How does a binder grip a surface that mixes greasy side chains with charges and open loops? Hydrophobic groups gain from being buried, while polar groups need new partners for the water they lose. Our site, on a class II aldolase/adducin N-terminal domain-containing protein from Rhabditomorpha, poses both problems.

The target sequence: MEKDEGEGSGSECVIHTHSKSANFITQLIKSDTFEISHQEYIKGIYDPFSGKALKYSDTLTIPIIENMPSESQLLEPIRGVLENHPQAIAVLVRNHGLFVWGPTWESTKIMTECIDYLLELAIEMEKMSIPLVKEGGFEKEDNLSEKMRTLLFSDVASV

The starting binder, a 117-residue nanobody: QVQLAESGGGLVQPGGSLRLSCSASGGFFLALSMGWYRQAPGKQRELVASIGAPPDGSTNYADSVKGRFTISRDNVEKRVYLEMNNLKPEDTAVYYCNAKRILLEYWGQGTQVTVSS

In silico complex, binder last:
């Protein structure tokens, strides 16, 4: 009974940024998802299914949606991301930016910083033709063991 | 997507206790902020208690129920509870389970709680 008591609302936090990296990466990635694996900063990302941080070897997947003339027109596409991709904690908007959401301001801010770092890194990797995803990446039909590893996600350590 | 089902309502005497339960279906229960609302006949639905998604898990209570009601969640079984003690006639209402995530909101069908002599 005591462990669930406390103050504060359970409202989720959303951070929206027009970072240059978020804009540019959506021009390099032609598919409807951004994916990156085997990067240290992936460990700053929270998985809402497990409640744990992702692992270094996990693949971070961020859906990409089309931009709209006004931000109010993005509400329905973003609602669709939330409904169709319940594990997602972020969305990229082509030629626009990034939305990140999480349970607290602090965790959402950390995830935003980690994602922005990863997007900067991904841009440089793409320029040098370095694959973003390693070992049976998501752009190919992968074997079952790779899918199982990805689905298990990372250890403890929520921020 | 998320479906909520309440149970545990009923008729109870003033000063009595009830425990409401809400089961949630869906794959992202840990991302949901959960709560209980109530609506008495002719009145607007009002928040009774809420509990945030982990790891925050902060609780909030309406002034009228502080010290008497306790909200909790079982993240393994995907359930939310409302323990109601020292019930009063003015607690009589239909109690609804609620779940929220940003632009998404879900409601249960409601369970009747009647506090009467």
């Amino acid at each position: 009974m005591e462990k669930d008591e406390g103050e504060g609302s359970g409202s989720e936090c959303v951070i929206h940024t027009h970072s240059k990296s978020a804009n540019f990466i959506t021009q390099l990635i032609k598919s409807d998802t951004f994916e990156i694996s085997h990067q240290e900063y992936i460990k700053g990302i929270y998985d809402p299914f497990s409640g744990k941080a992702l692992k270094y070897s996990d693949t971070l997947t961020i859906p990409i949606i089309e931009n709209m003339p006004s931000e109010s027109q993005l509400l329905e596409p973003i609602r669709g991301v939330l409904e169709n991709h319940p594990q997602a904690i972020a969305v990229l908007v082509r030629n626009h930016g990034l939305f990140v959401w999480g349970p607290t301001w602090e965790s959402t801010k950390i995830m935003t910083e980690c994602i922005d770092y990863l997007l900067e890194l991904a841009i440089e990797m793409e320029k040098m033709s370095i694959p973003l995803v390693k070992e049976g990446g998501f752009e190919k039909e992968d074997n079952l063991s790779e899918k199982m590893r990805t689905l298990l996600f990372s250890d403890v350590a929520s921020v | 997507q998320v479906q909520l089902a309440e149970s545990g309502g009923g008729l109870v005497q003033p000063g009595g206790s009830l425990r409401l339960s809400c089961s949630a279906s869906g794959g992202f229960f840990l991302a949901l902020s959960m709560g209980w609302y109530r609506q008495a006949p002719g009145k607007q639905r009002e928040l009774v208690a809420s509990i945030g998604a982990p790891p925050d898990g902060s609780t909030n209570y309406a002034d009228s129920v502080k010290g008497r009601f306790t909200i909790s969640r079982d993240n393994v079984e995907k359930r939310v509870y409302l323990e109601m003690n020292n019930l009063k006639p003015e607690d009589t209402a239909v109690y609804y389970c609620n779940a929220k995530r940003i632009l998404l909101e879900y409601w249960g069908q409601g369970t009747q709680v009647t506090v009467s002599s």

Residues are numbered sequentially along each chain, without an antibody numbering scheme. All structures and outcomes here come from computation, and none from measurement. Each step mutates the best design so far, which we call the reference.

## Step 1: Gly27 to Ile

Q: In terms of predicted binding, is Gly27 to Ile an improvement or a regression over the starting design?

A: A regression. Gly27, in the binder's CDR1 loop, only grazes target Phe49, and the isoleucine variant cannot be placed reliably. Perhaps the loop needs glycine's flexibility or small size. We keep glycine.

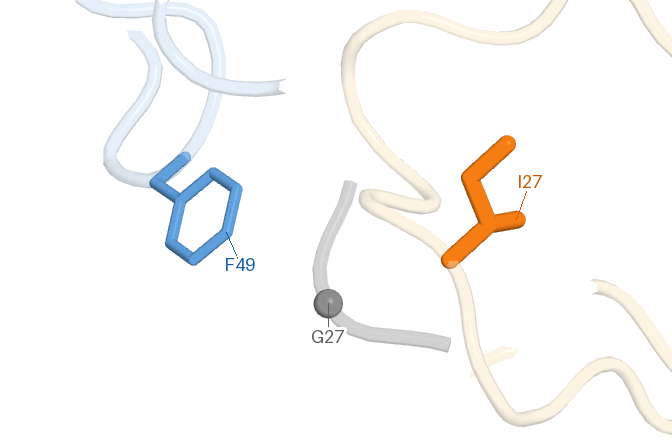
Gly27 to Ile, laid onto the earlier pose near target Phe49, with the old side chain gray, the new one orange and target residues blue. The close-ups each come from a single predicted structure, whose polar contacts are dashed; the text counts only contacts that most of the models share.

## Step 2: Ser33 to Arg

Q: Can you tell me whether Ser33 to Arg improves affinity?

A: Yes, predicted affinity improves. Serine in CDR1 rests against target Gly10, whereas arginine hydrogen-bonds to the backbone of target Ser9 and Gly10. A long side chain tipped with donors plausibly suits this loop's carbonyls. Arg33 joins the reference.

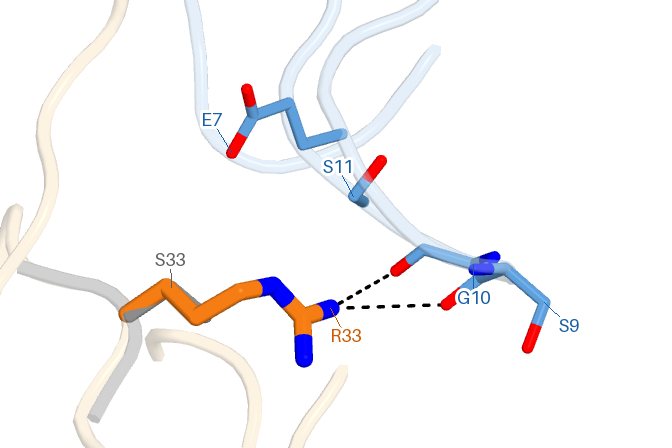
Ser33 to Arg beside target Glu7, Ser9, Gly10 and Ser11.

## Step 3: Leu104 to Gln

Q: Does Leu104 to Gln undermine what the reference already does well?

A: Yes, the prediction says it does. Leu104 in CDR3 lies against Leu82 and Glu83 on a target helix. With glutamine the pose is uncertain, possibly because an amide makes a poor cover for the target's leucine. Leu104 stays.

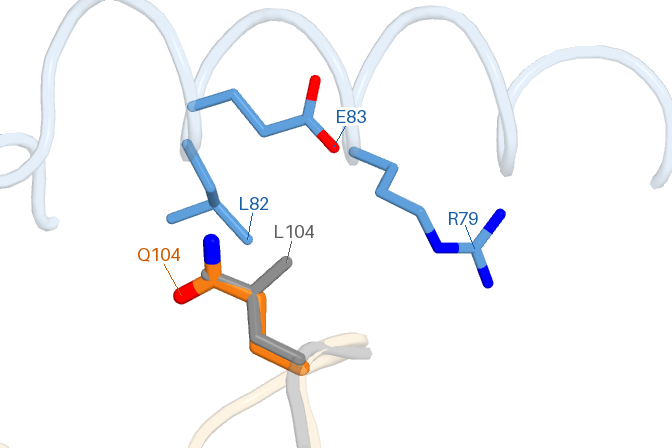
Leu104 to Gln beside target Arg79, Leu82 and Glu83.

## Step 4: Leu30 to Ser

Q: Is Leu30 to Ser an improvement or a regression?

A: A predicted regression. Leu30 in CDR1 leans on target Ser50, and the serine variant has no dependable placement. A short polar group probably cannot replace leucine's packing surface, so we retain leucine.

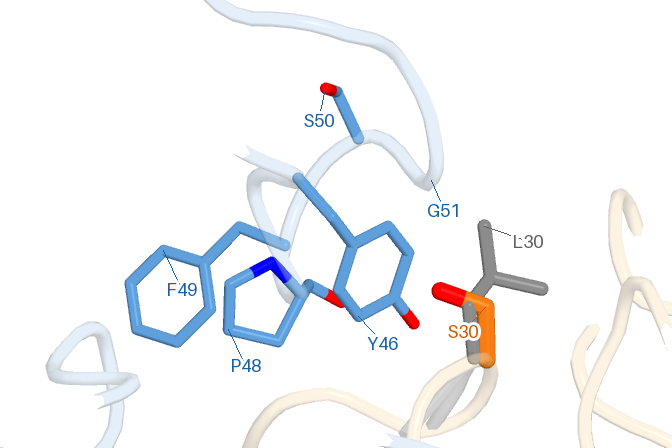
Leu30 to Ser, laid onto the earlier pose near target Pro48, Phe49 and Ser50.

## Step 5: Phe28 to Leu

Q: Would you say Phe28 to Leu improves affinity?

A: Yes, computed affinity rises. Both side chains at this CDR1 position meet target Phe49 and Pro86, so the contacts alone do not explain the gain. Leucine may fit these rings more comfortably while remaining hydrophobic. We carry Leu28 forward.

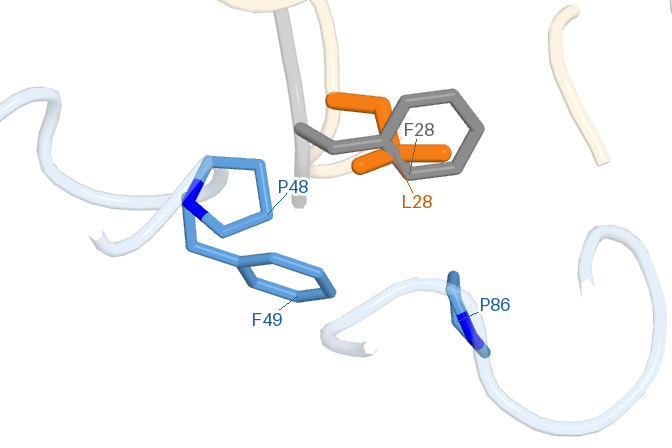
Phe28 to Leu beside target Pro48, Phe49 and Pro86.

## Step 6: Ile102 to Tyr

Q: Does Ile102 to Tyr undermine the reference's modelled binding?

A: No, it builds on it. This CDR3 residue keeps its backbone hydrogen bond to target Glu12 and its contacts with target Val14, Leu82 and Trp101, while trading packing against Glu12 for Ile78. The ring seems to cover more of the hydrophobic patch. Tyr102 enters the reference.

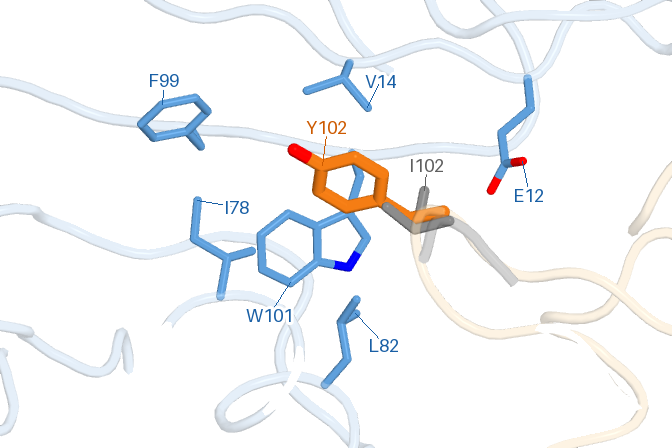
Ile102 to Tyr among target Glu12, Val14, Ile78, Leu82 and Trp101.

## Step 7: Leu30 to Gly

Q: For binding, is Leu30 to Gly an advance or a regression?

A: A computed regression. Glycine gives up target Ser50 and merely brushes Pro48 and Phe49, while binder Leu28 loses Phe49. There are gains: binder Ala31 meets target Phe49, binder Pro55 meets target Gly51, and binder Arg33 bonds to the target's Gly10 backbone. They apparently fail to compensate. As with serine, lost bulk is a likely cause, and Leu30 stays.

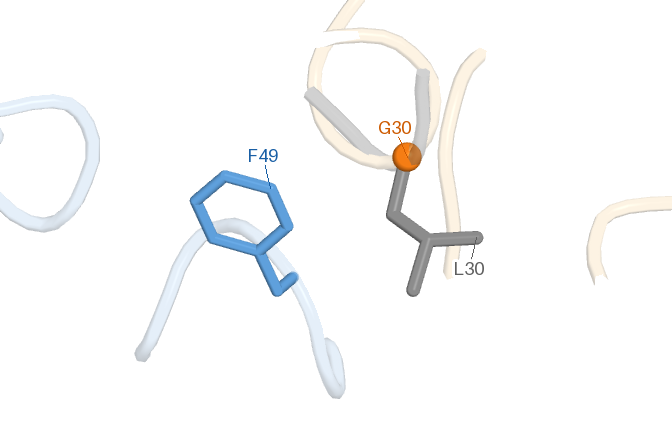
Leu30 to Gly near target Phe49, with the old binder laid onto the new pose.

## Step 8: Leu103 to Trp

Q: Does Leu103 to Trp improve affinity for the target?

A: No, predicted affinity drops sharply. Leu103 in CDR3 nestles against target Leu75, Ile78, Arg79 and Leu82, and its backbone hydrogen-bonds to Arg79. Tryptophan reaches target Val14 and Trp101 but loses Arg79, and the binder shifts.

Binder Tyr102 gains contact with target Glu12 and a bond to the target's Gly102 backbone. In CDR1, however, Leu28 and Leu30 lose target Phe49 and Ser50 respectively, and Ala31 slides from target Pro48 to Phe49. The indole seems too large for the original fit. We keep leucine.

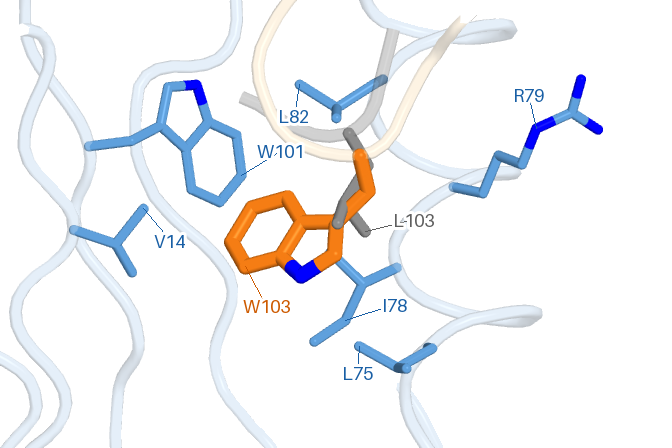
Leu103 to Trp among target Val14, Leu75, Ile78, Arg79, Leu82 and Trp101.

## Step 9: Arg101 to Leu

Q: Does Arg101 to Leu undercut the reference?

A: Yes, modelled binding suffers badly. Arg101 in CDR3 touches target Pro48 and hydrogen-bonds to the backbone of target Pro86 and Ala88. Leucine's side chain cannot donate such bonds, which may be why no trustworthy pose emerges. Arg101 stays.

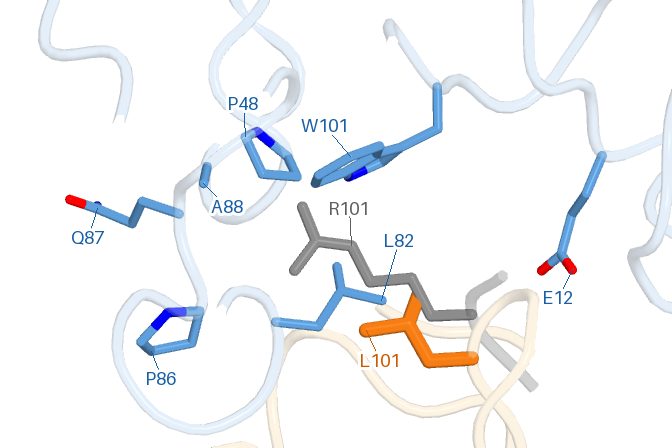
Arg101 to Leu near target Pro48, Pro86 and Ala88.

## Step 10: Arg33 to Lys

Q: Is Arg33 to Lys an improvement or a regression over the reference?

A: Neither; it is predicted to perform on par. In the current reference, Arg33 only skims target Glu7 and Ser9 through Glu12, and lysine just grazes Gly10. With such loose contact, either long, positive side chain may serve. The reference keeps arginine.

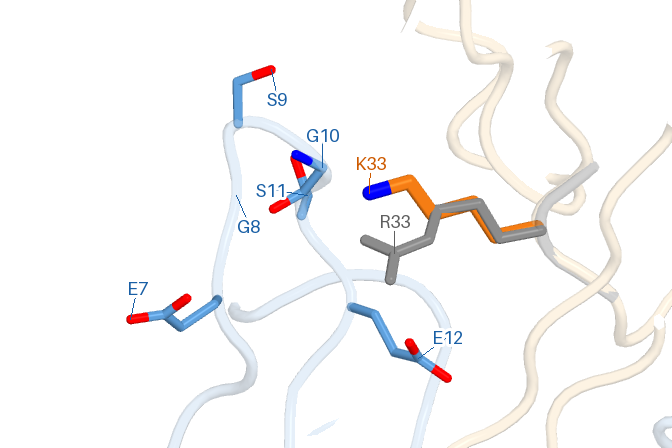
Arg33 to Lys beside target Glu7 through Glu12.

## Step 11: Leu28 to Phe, Arg33 to Lys, Tyr102 to Phe

Q: Can you tell me whether Leu28 to Phe, Arg33 to Lys and Tyr102 to Phe together improve affinity?

A: No, expected affinity drops. Binder Phe28 and Phe102 keep their predecessors' contacts, and Lys33 makes no lasting contact, so the contacts explain little. Reversing step 5 may contribute, but we cannot separate that from the lysine or the loss of tyrosine's hydroxyl. None is adopted.

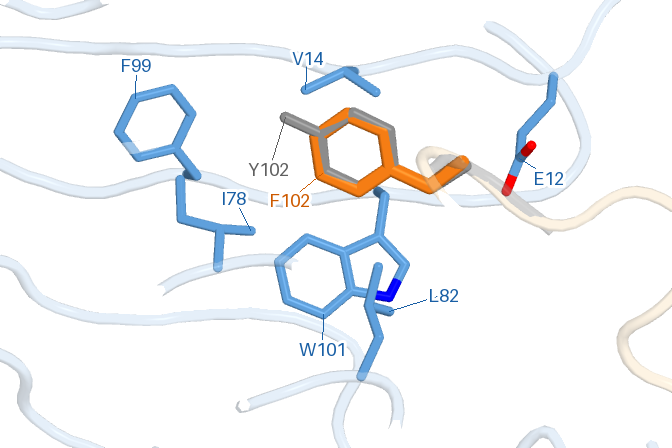
Tyr102 to Phe among target Glu12, Val14, Ile78, Leu82 and Trp101.

## Step 12: Leu103 to His

Q: Does Leu103 to His undermine what the reference does well?

A: Yes, and severely, by prediction. Leucine fits along the target helix from Leu75 to Leu82, whereas the histidine variant finds no convincing position. A polar ring probably suits this greasy surface poorly. Taken with tryptophan, this suggests a preference for a compact aliphatic side chain. Leu103 remains.

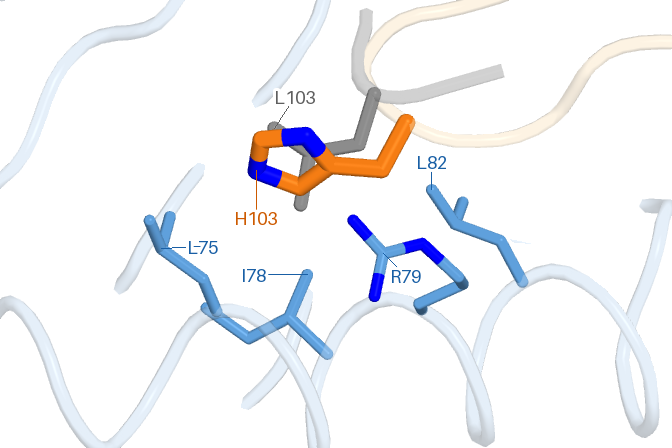
Leu103 to His beside target Leu75, Ile78, Arg79 and Leu82.

## Step 13: Leu32 to Phe, Gly52 to Ile, Pro54 to Tyr

Q: Is combining Leu32 to Phe, Gly52 to Ile and Pro54 to Tyr an improvement or a regression?

A: A large predicted improvement. Position 32 in CDR1 has no consistent target contact before or after. In CDR2, Ile52 reaches target Pro103 where glycine had no regular partner. Pro54 only brushes that proline, but Tyr54 spreads across target Tyr46, Pro48, Gly51 and Pro103.

Elsewhere, binder Leu28 gains target Gln87, and Arg33 bonds to the backbone of target Gly10 and Pro103. Binder Asp56 loses target Thr104, and Tyr102 loses its backbone bond to target Glu12. Fuller CDR2 packing is a plausible explanation, though no single mutation can take the credit. All three enter the reference.

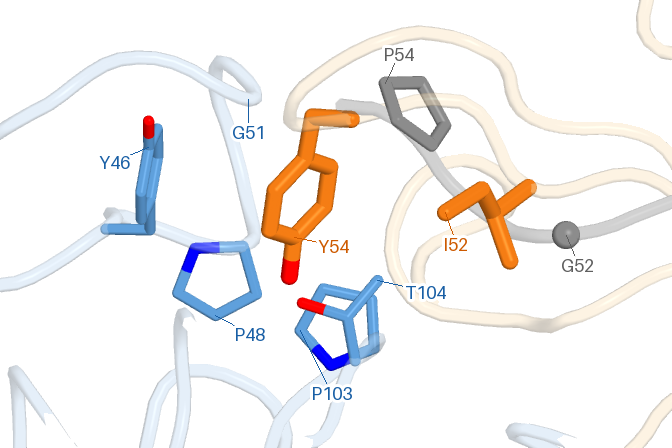
Pro54 to Tyr and Gly52 to Ile near target Tyr46, Pro48, Gly51 and Pro103.

## Step 14: Leu28 to Phe, Tyr54 to Phe, Tyr106 to Ile

Q: Do Leu28 to Phe, Tyr54 to Phe and Tyr106 to Ile together improve affinity?

A: No, computed affinity falls steeply. Phe28 loses target Pro48, and Phe54 loses both Pro48 and Pro103. In CDR3, Ile106 gives up tyrosine's faint touch on target Glu83. Binder Arg33 also loses its bond to target Gly10. Thinner packing around the prolines may matter, but we cannot apportion blame. The reference stands.

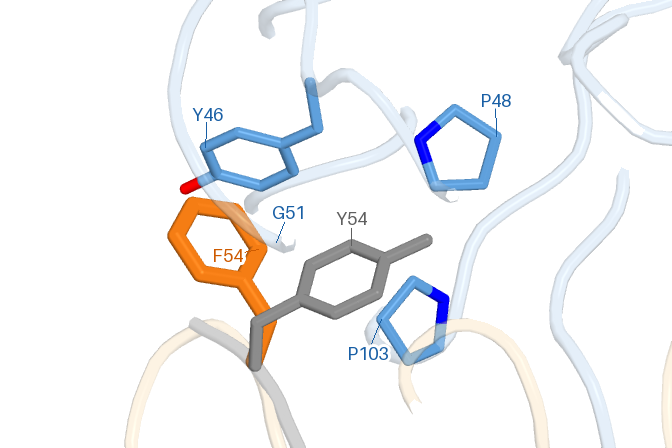
Tyr54 to Phe near target Tyr46, Pro48, Gly51 and Pro103.

## Step 15: Arg33 to Gln

Q: Does Arg33 to Gln undermine the reference's predicted binding?

A: Yes, greatly. Arginine's bonds to the backbone of target Gly10 and Pro103 give way to a glancing contact with Glu12. Binder Asp56 regains target Thr104, but Leu28 loses target Gln87, and Tyr54 loses target Tyr46 and Pro48. Shorter and neutral, glutamine may be unable to hold the neighboring contacts in place. We keep arginine.

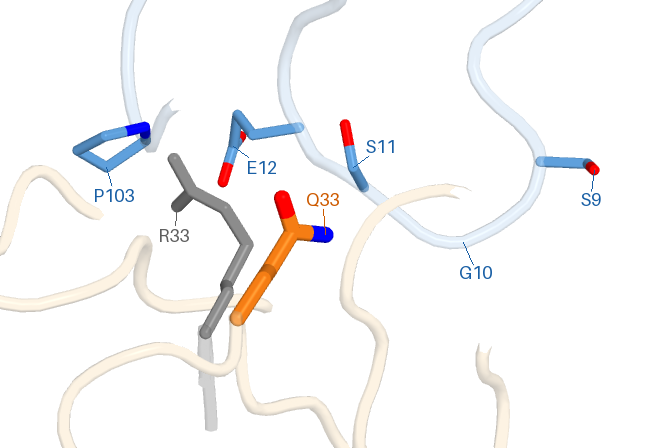
Arg33 to Gln near target Gly10, Glu12 and Pro103.

## What this target wants

The best design comes from step 13 and is predicted to bind far better than the start. It carries Phe28 to Leu, Leu32 to Phe, Ser33 to Arg, Gly52 to Ile, Pro54 to Tyr and Ile102 to Tyr.

Its sequence: QVQLAESGGGLVQPGGSLRLSCSASGGLFLAFRMGWYRQAPGKQRELVASIIAYPDGSTNYADSVKGRFTISRDNVEKRVYLEMNNLKPEDTAVYYCNAKRYLLEYWGQGTQVTVSS

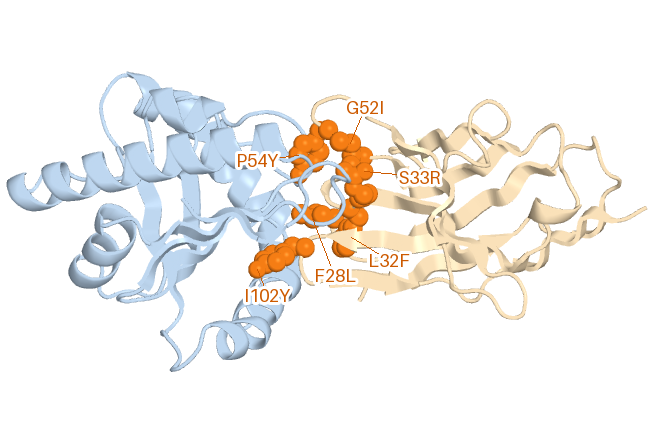
The final complex, with the target pale blue, the binder pale orange and side chains that differ from the start as orange spheres.

The predictions favor a CDR3 that covers the hydrophobic patch around target Leu82, with tyrosine at 102 and leucines at 103 and 104. They favor leucines at binder positions 28 and 30 against target Phe49 and Ser50. In CDR2, Ile52 and Tyr54 extend the packing to target Pro103, although their benefit is seen only together with Phe32, and Pro55 rests on target Tyr46.

For the target's loop backbone, the predictions favor long, positive hydrogen-bond donors: Arg101 toward target Pro86 and Ala88, and Arg33 toward target Gly10 and Pro103. Lysine keeps pace at 33, but is tested only before the CDR2 mutations.

In the binder, they disfavor isoleucine at 27, phenylalanine at 28, tiny residues at 30, glutamine at 33 or 104, leucine at 101, and tryptophan or histidine at 103. Added bulk appears to help only where it fits without displacing the rest of the interface.